The target was the sulfurtransferase complex subunit TusB from Paraglaciecola: MILHKLSASPFTSTSLIDCLKRAVTTDKILLTQDAIYTCQLKNAEDLLAPFAPIYCINDDLIARGIKLNQQLYQAVDYAHFVELSLTCKQVISW

The starting binder was a nanobody (VHH): QVQLQESGGGLVQAGGSLRLSCAASGSISSIDKVGWYRQAPGKQREFVAISYRVLISYAGSVKGRFTISRDNAKNTVYLQMNSLEPEDTAVYYCNVNKRFRDYWGQGTQVTVSA

Predicted complex (target, then binder):
């Protein structure tokens, strides 16, 4: 079980799509920095539902003024991120 | 730690129905994610259905035929499978996620004959 950490916007980068090609449905997905704009993609729920919950760094949401309106996402702080990473064999940054 | 036990699998003719049950050893009322996955011989485990908070989603190949549900009072997750096809033949696994950890059942065999 791998934690996939994304930091680039899906509107300007293919990193989300590249990540989803490699991920298996038992892996976890963490959105950081501009990757949290994934929650603004119209078709994201269909692509991401098998991986739910999709974790988002809370500080990055606050810094960008983004409110999570969709149920797919779960905001996490740094302590939660550490706990999540400890349950995974590996963290891959995209 | 959550222990999961699936039941309700078996042999069924194409067009038939089955309901799978997944009994949990502890309360599932505080668990946001429950799901069903399946694995055919020689293939990777694949997503079938998920219930996460108010989100319910299905793999395209089963949408409209399968329904995930749960009964928190009985600590049980269900998968109602209708209009079964031979391609649905697989071992079906129940999944829950609690505090960033995935828990899996042992699986139950579903075999759909033509």
């Amino acid at each position: 079980m791998i934690l996939h950490k994304l930091s680039a916007s899906p509107f300007t980068s293919t990193s989300l799509i590249d990540c989803l090609k490699r991920a298996v449905t038992t892996d976890k997905i963490l959105l950081t920095q501009d990757a949290i704009y994934t929650c603004q993609l119209k078709n994201a729920e269909d692509l991401l539902a098998p991986f739910a919950p999709i974790y988002c760094i809370n500080d990055d949401l606050i810094a960008r003024g983004i409110k999570l309106n969709q149920q797919l996402y779960q905001a996490v702080d740094y302590a939660h991120f550490v706990e999540l990473s400890l349950t995974c064999k590996q963290v891959i940054s995209w | 730690q959550v222990q999961l036990q699936e039941s309700g699998g078996g042999l069924v003719q194409a067009g038939g129905s089955l309901r799978l049950s997944c009994a949990a050893s502890g309360s599932i009322s505080s668990i946001d994610k429950v799901g069903w996955y399946r694995q055919a011989p020689g293939k990777q485990r694949e997503f079938v259905a998920i219930s996460y908070r108010v989100l319910i989603s299905y793999a395209g190949s089963v949408k409209g035929r399968f329904t995930i549900s749960r009964d928190n009072a009985k600590n049980t997750v269900y998968l109602q499978m209708n209009s079964l096809e031979p391609e649905d033949t697989a071992v079906y696994y129940c999944n829950v996620n609690k505090r960033f950890r995935d828990y899996w059942g042992q699986g139950t065999q579903v075999t759909v004959s033509a």

Residues are numbered sequentially along each chain, not by an antibody scheme. The nanobody's CDR2 lay against target loops around Ala52, Pro53 and Gln71. CDR3 reached the target's strand residues Lys28, Tyr55 and Val76 and a helix running from His80 to Thr87, while the framework covered target Thr25 and Thr26.

All structures were predicted, and every effect on binding was inferred from those models rather than measured. Each variant was made from, and compared with, the best design up to that point, called the parent sequence.

## Variant 1

The first mutations were Tyr52Arg/Val54Thr/Arg99Gly/Arg101Tyr. In CDR2, Tyr52 had rested on target Ala52, Pro53, Gln71 and Leu72 and hydrogen-bonded to Gln74, while Val54 met target Gln71. In CDR3, Arg99 had formed a salt bridge with target Glu83, and Arg101 lay on target Thr87.

The set was expected to enhance affinity and became the parent sequence. Arg52 hydrogen-bonded to the target backbone at Gln70, Gln71 and Tyr73, plausibly because guanidinium suits exposed loop carbonyls. Tyr101 stayed on target Thr87, Thr54 only grazed the target, and Gly99 gave up the salt bridge. No single mutation could be credited.

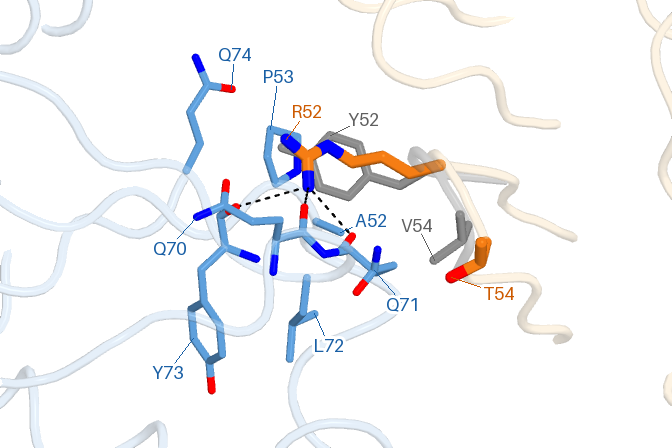
Tyr52Arg/Val54Thr near target Pro53 and Gln70 to Gln74, with old side chains gray, new ones orange and target residues blue. In every panel, a dashed line is a polar contact in that particular model; a bond that most other predictions lack is treated as absent in the text.

## Variant 2

Arg52Gly/Phe100Trp/Tyr101Leu/Asp102Ser changed the loop-binding arginine and much of CDR3. Phe100 had nestled among target Tyr55, Val76, His80, Glu83 and Leu84, Tyr101 covered target Thr87, and Asp102 paired with target Lys28.

The calculation strongly disfavored this variant, and no reliable complex emerged. Disturbing both binding loops at once was probably too much.

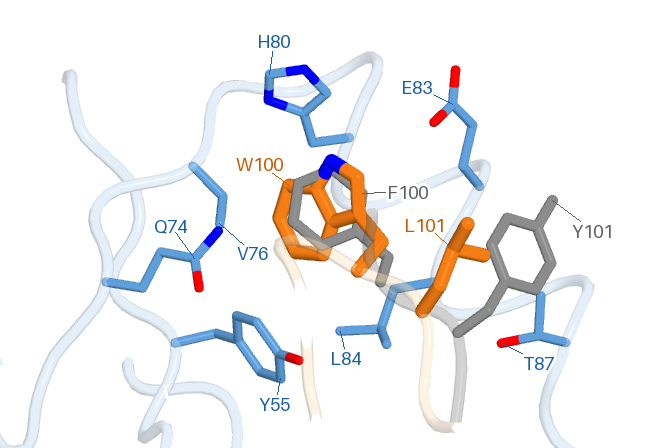
Phe100Trp/Tyr101Leu beside target Tyr55, His80, Leu84 and Thr87.

## Variant 3

Arg53Pro replaced a CDR2 residue that leaned on target Gln71 and hydrogen-bonded to the Gln70 backbone.

The predicted effect was negative. The proline still met target Gln71 but could not donate a hydrogen bond, and neighboring Arg52 lost its contacts with target Pro53 and Tyr73. The rigid ring may have reshaped CDR2.

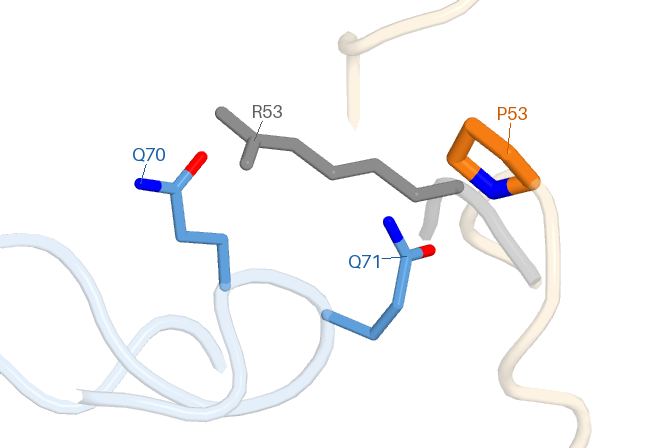
Arg53Pro beside target Gln70 and Gln71.

## Variant 4

Next came Arg52Gly/Leu55Met/Phe100Ile/Tyr101Phe. Leu55 in CDR2 had lain against target Glu45, Ala49, Gln71 and Leu72. Arg52 held the target's loop backbone, while Phe100 and Tyr101 faced its helix.

This was predicted to be very harmful, and the binder could not be placed with confidence. Deleting the Arg52 side chain while removing the Phe100 ring was a likely cause, though neither was isolated.

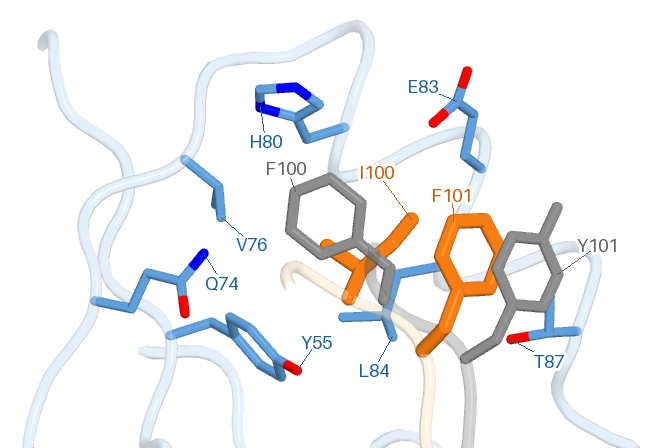
Phe100Ile/Tyr101Phe near target Tyr55, Val76, His80 and Thr87.

## Variant 5

Lys33Arg lengthened a CDR1 side chain that only brushed target Ala52 and Pro53.

It was predicted to be harmless but no improvement, so the parent sequence stood. Arg33 hydrogen-bonded to the target's Ala52 backbone while Arg52 lost its bond to target Tyr73, perhaps an even trade.

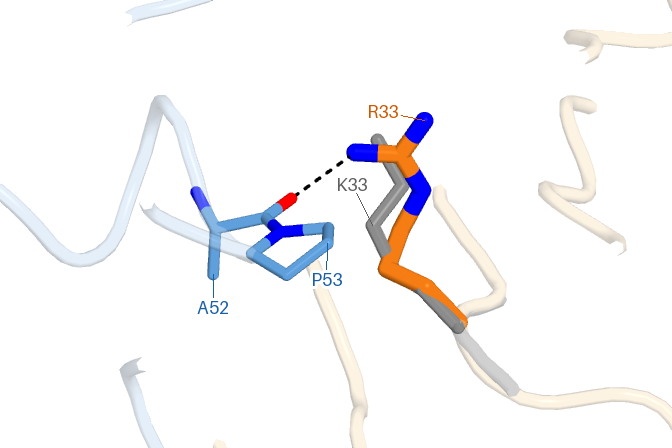
Lys33Arg next to target Ala52 and Pro53.

## Variant 6

Ile50Leu/Arg52Lys/Arg53Glu/Asp102Glu centered on CDR2. Ile50 had sat on target Ala52, both arginines bonded to the backbone of the target's Gln70 loop, and Asp102 paired with target Lys28.

The combination was expected to reduce affinity sharply, and its docking was uncertain. Glutamate at 53 would be a poor partner for backbone carbonyls, but the blame could not be divided.

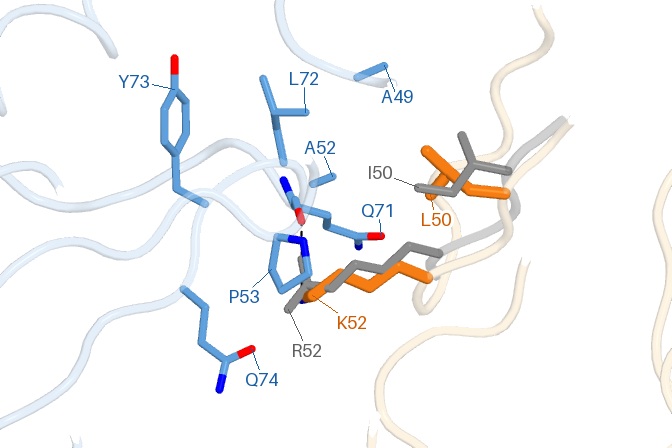
Arg52Lys/Ile50Leu near target Ala52, Pro53, Gln71 and Gln74.

## Variant 7

Asn97Leu altered a CDR3 residue that had been only loosely in touch with target Lys28, Pro53 and Tyr55.

The calculation strongly favored it, and it became the parent sequence. Leu97 packed against target Pro53, and framework Phe47 gained a backbone hydrogen bond to target Thr25, although Arg52 let go of target Tyr73. A nonpolar side chain probably covered the proline ring without the cost of burying an amide.

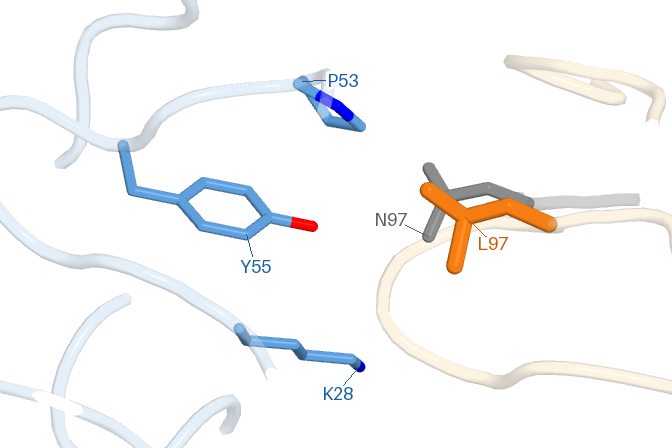
Asn97Leu among target Lys28, Pro53 and Tyr55.

## Variant 8

Leu97Ile put an isomer in place of the leucine resting on target Pro53.

Affinity was expected to fall. Ile97 hardly reached the proline, and although Tyr101 gained a hydrogen bond to target Glu83, Lys33 and Phe100 lost theirs to target Ala52 and Lys28, respectively. Shape apparently mattered here as well as hydrophobicity, since isoleucine branches closer to the backbone.

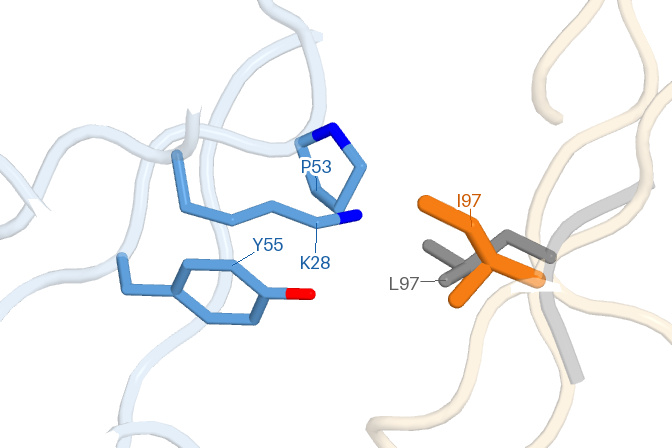
Leu97Ile beside target Lys28, Pro53 and Tyr55.

## Variant 9

Asp32Tyr/Arg52Pro/Leu97Asn/Phe100Arg spanned all the CDRs. Asp32 had skimmed target Pro53 and Gln74, Arg52 bonded to target Gln70, Gln71 and Gln74, Leu97 covered target Pro53, and Phe100 sat between target Tyr55 and the helix.

The predicted effect was strongly negative. Arg100 formed salt bridges with target Asp77 and Glu83 but left Tyr55, Val76 and Leu84. Pro52 made no hydrogen bonds, Tyr32 stayed peripheral, and Asn97 still met target Pro53. The new charge pairs seemingly could not repay the losses.

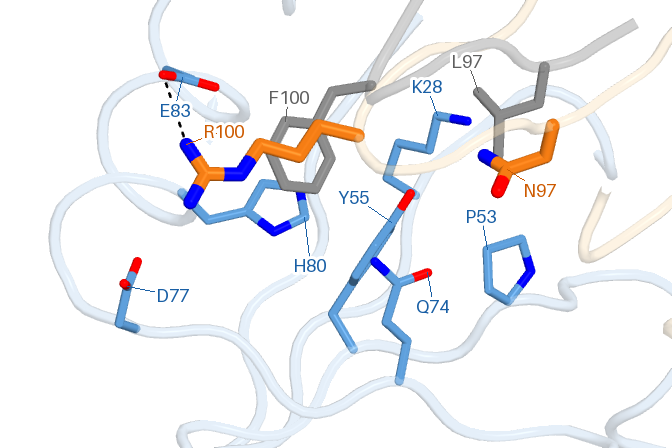
Phe100Arg/Leu97Asn with target Pro53, Tyr55, Asp77 and Glu83.

## Variant 10

Ile50Lys/Leu55Met/Leu97Phe/Phe100Leu replaced nonpolar residues that had contacted, in order, target Ala52, the Gln71 region, Pro53 and the Tyr55 pocket.

This variant was heavily disfavored by the calculation and gave no trustworthy arrangement. Placing a charge against target Ala52 while resizing other packing residues may have spoiled the fit.

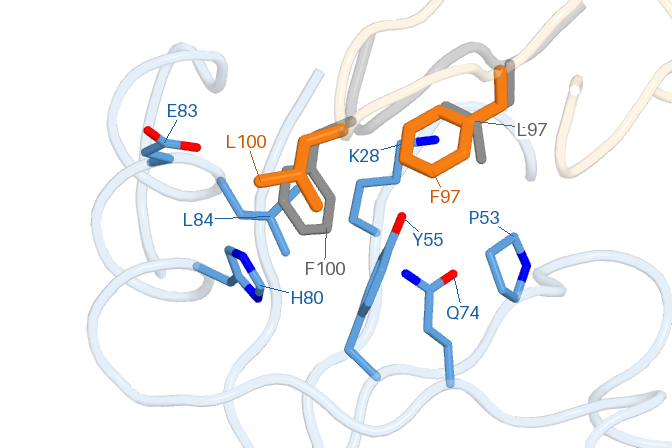
Phe100Leu/Leu97Phe near target Pro53, Tyr55, His80 and Leu84.

## Variant 11

In Asp32Ala/Ser57Tyr/Phe100Leu/Asp102Gln, Asp32 and Ser57 had been marginal, near target Gln74 and Ala49, respectively. Phe100 had filled the pocket by target Tyr55, and Asp102 paired with target Lys28.

A large reduction in affinity was expected. Ala32 remained marginal, while Tyr57 hydrogen-bonded to target Asp46 and covered Ala49 and Pro50. However, Leu100 no longer reached target Val76, Gln102 lacked the salt bridge, and the framework lost contacts with target Thr25. These losses presumably outweighed the added surface.

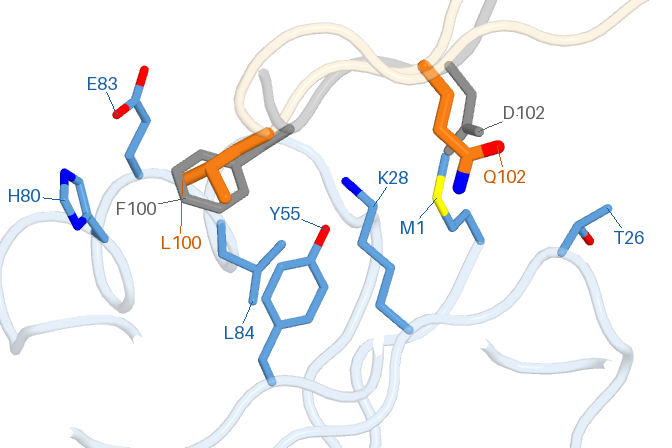
Phe100Leu/Asp102Gln with target Lys28, Tyr55, His80 and Leu84.

## Variant 12

The mutations were Arg53Asn/Thr54Trp/Ser57Gly/Asp102Thr. In the parent sequence, Arg53 leaned on target Gln71 and Thr54 hydrogen-bonded to it, Ser57 grazed target Ala49, and Asp102 bridged to target Lys28.

Together they were predicted to be very harmful. Trp54 lay on target Gln71 without hydrogen bonds, and Asn53, Gly57 and Thr102 made little or no contact. The loss of polar pairings in both loops was a plausible cause.

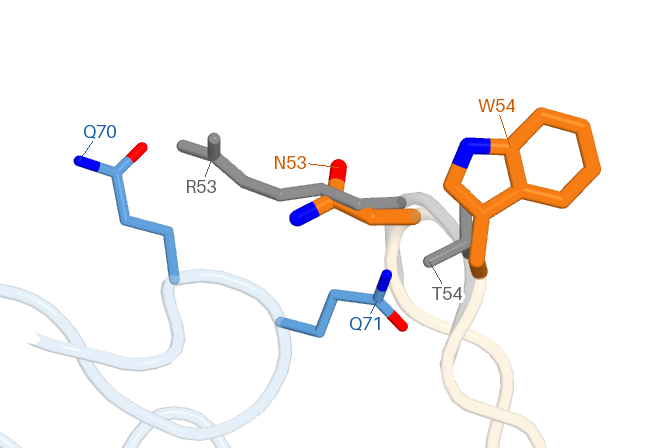
Arg53Asn/Thr54Trp beside target Gln70 and Gln71.

## Variant 13

Arg52Lys kept the charge of the residue that lay on target Pro53 and bonded to Gln74 and the Gln70 and Gln71 backbone.

The calculation disfavored it. Lys52 retained the backbone bonds but missed target Gln74, and Lys33 lost its bond to target Ala52. Arginine's broader array of donors probably spanned this loop better.

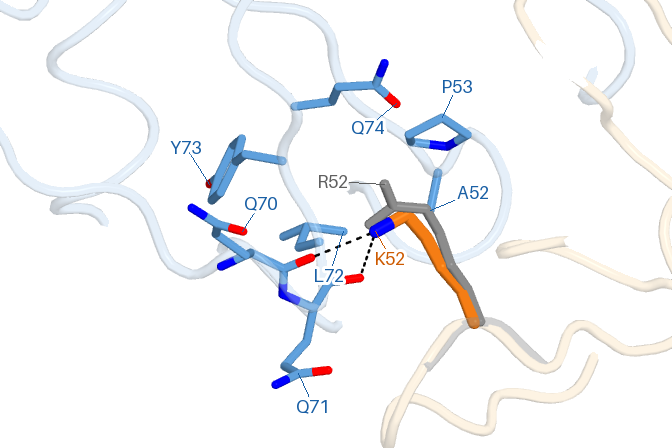
Arg52Lys with target Pro53, Gln70, Gln71 and Gln74.

## Variant 14

Leu55Lys introduced a charge where leucine had packed against target Glu45, Gln71 and Leu72.

This mutation was expected to reduce affinity greatly. Lys55 kept to target Gln71, adding a backbone hydrogen bond, but left Leu72 and formed no salt bridge with Glu45. Binder Tyr37, Ile50 and Arg53 also lost packing. Despite the nearby acid, this spot appeared to need a nonpolar side chain.

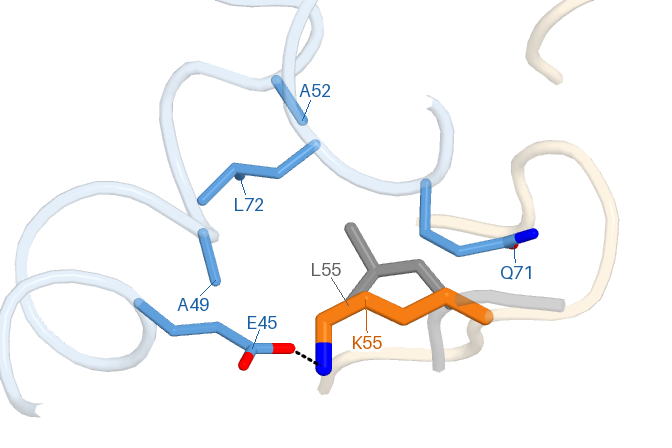
Leu55Lys near target Glu45, Gln71 and Leu72.

## Variant 15

Ile31Leu/Arg52Phe/Arg53Lys/Thr54Gly combined a CDR1 position that had no stable contact with the CDR2 stretch gripping target Gln70, Gln71 and Gln74.

The predicted effect was large and negative. Phe52 spread over target Ala52, Pro53, Gln71 and Leu72, and Lys53 made a backbone hydrogen bond to target Gln71. Leu31 stayed clear. The hydrogen bonds from positions 52 and 54 were gone, and aromatic packing apparently did not replace them.

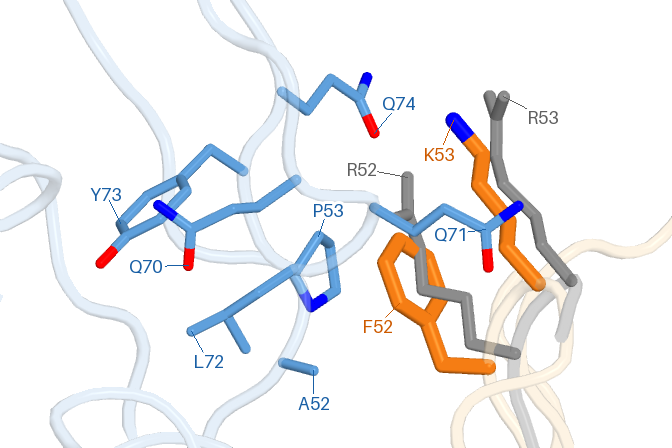
Arg52Phe/Arg53Lys with target Pro53, Gln71, Leu72 and Gln74.

## Variant 16

Lys33Arg was tried again, now in the Leu97 background, where the lysine hydrogen-bonded to the target's Ala52 backbone.

The calculation was essentially indifferent, and the lysine was retained. Arg33 made the same bond, suggesting that either basic residue served, although framework contacts with target Thr25 slipped.

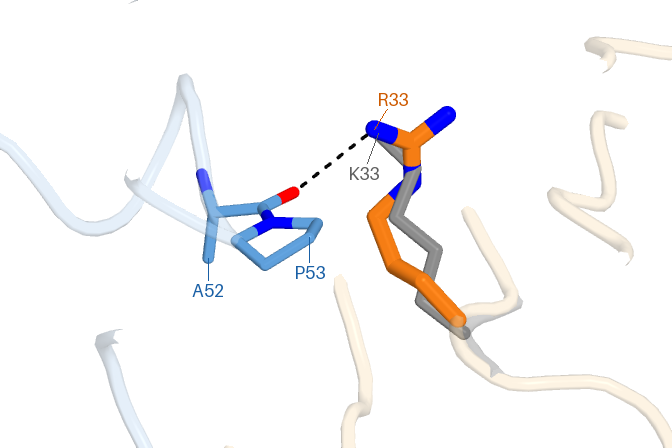
Lys33Arg beside target Ala52 and Pro53.

## Variant 17

Leu55Met/Leu97Phe/Gly99Asn/Phe100Trp mostly added bulk. Leu55 had touched target Glu45, Gln71 and Leu72, Leu97 covered target Pro53, Gly99 skirted target Tyr55, and Phe100 occupied the adjoining pocket.

The set was predicted to be very harmful. Met55 kept the leucine's partners, Phe97 added target Tyr55, and Asn99 made no lasting contact. Trp100 moved off target Glu83 and Leu84 toward Gln74, while Lys33 ended up near the like charge of target Lys28. The larger rings may have crowded the interface.

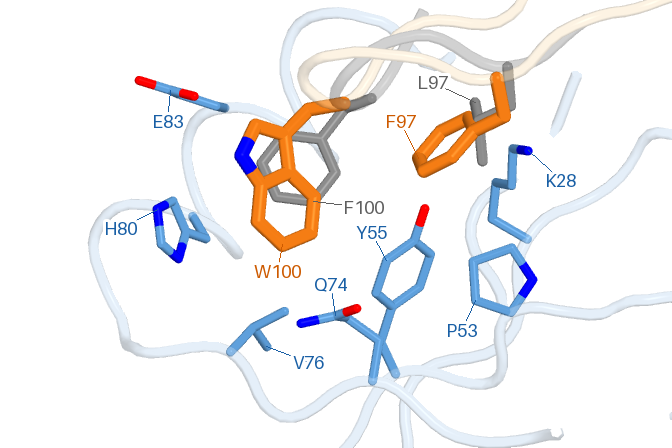
Phe100Trp/Leu97Phe among target Pro53, Tyr55, Gln74 and His80.

## Variant 18

Ile50Leu changed the CDR2 residue resting on target Ala52.

It was predicted to be neutral and was not carried forward. Leu50 shifted onto target Pro50, apparently exchanging one small nonpolar contact for another.

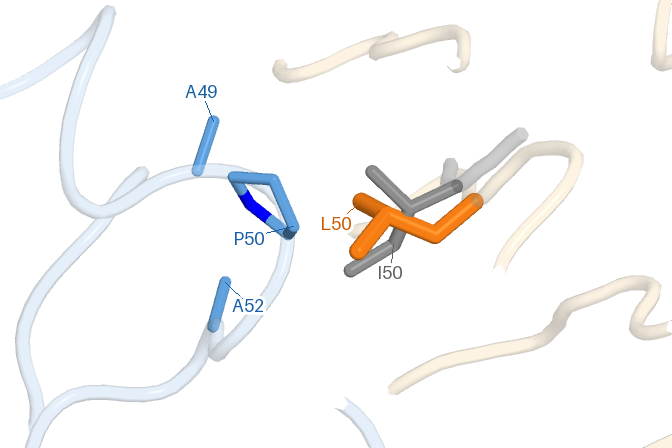
Ile50Leu near target Ala49, Pro50 and Ala52.

## The resulting design

The best design was variant 7, carrying Tyr52Arg/Val54Thr/Asn97Leu/Arg99Gly/Arg101Tyr: QVQLQESGGGLVQAGGSLRLSCAASGSISSIDKVGWYRQAPGKQREFVAISRRTLISYAGSVKGRFTISRDNAKNTVYLQMNSLEPEDTAVYYCNVLKGFYDYWGQGTQVTVSA

Its interface was modelled with confidence, and it was expected to bind much better than the starting nanobody.

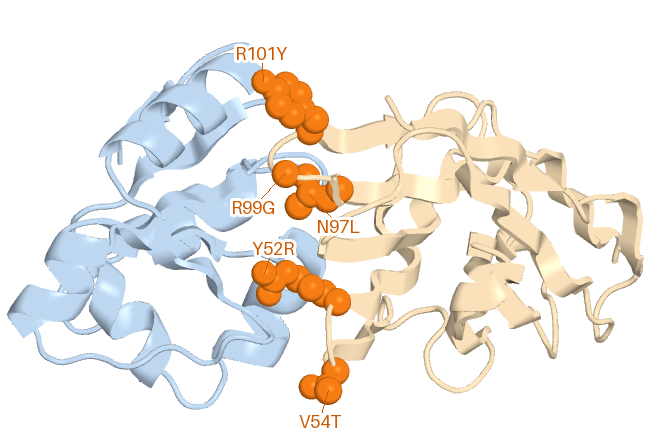
The final complex, with the target pale blue, the binder pale orange and the side chains that differ from the start as orange spheres.

## What the target asked of a binder

The predictions favored hydrogen-bond donors along the target's Gln70 to Gln74 loop, flanked by closely fitted nonpolar residues. Single mutations gave the clearest evidence: leucine at binder position 97 over target Pro53, leucine at 55 against target Leu72, and arginine rather than lysine at 52. Binder Thr54 added hydrogen bonds to target Gln71, though it was never tested alone.

The models also favored keeping binder Phe100 in the pocket between target Tyr55 and the helix, and binder Asp102 opposite target Lys28. Every variant replacing either was strongly disfavored, but always alongside other mutations. Binder Tyr101 covered target Thr87, and framework Tyr37, Phe47 and Trp104 covered target Thr25 and Thr26.

Binder position 33 accepted lysine or arginine, and 50 accepted isoleucine or leucine. The calculations argued against lysine at 55, proline at 53, asparagine or isoleucine at 97, and combinations that gave up fitted packing or polar pairings for bulk or new charges.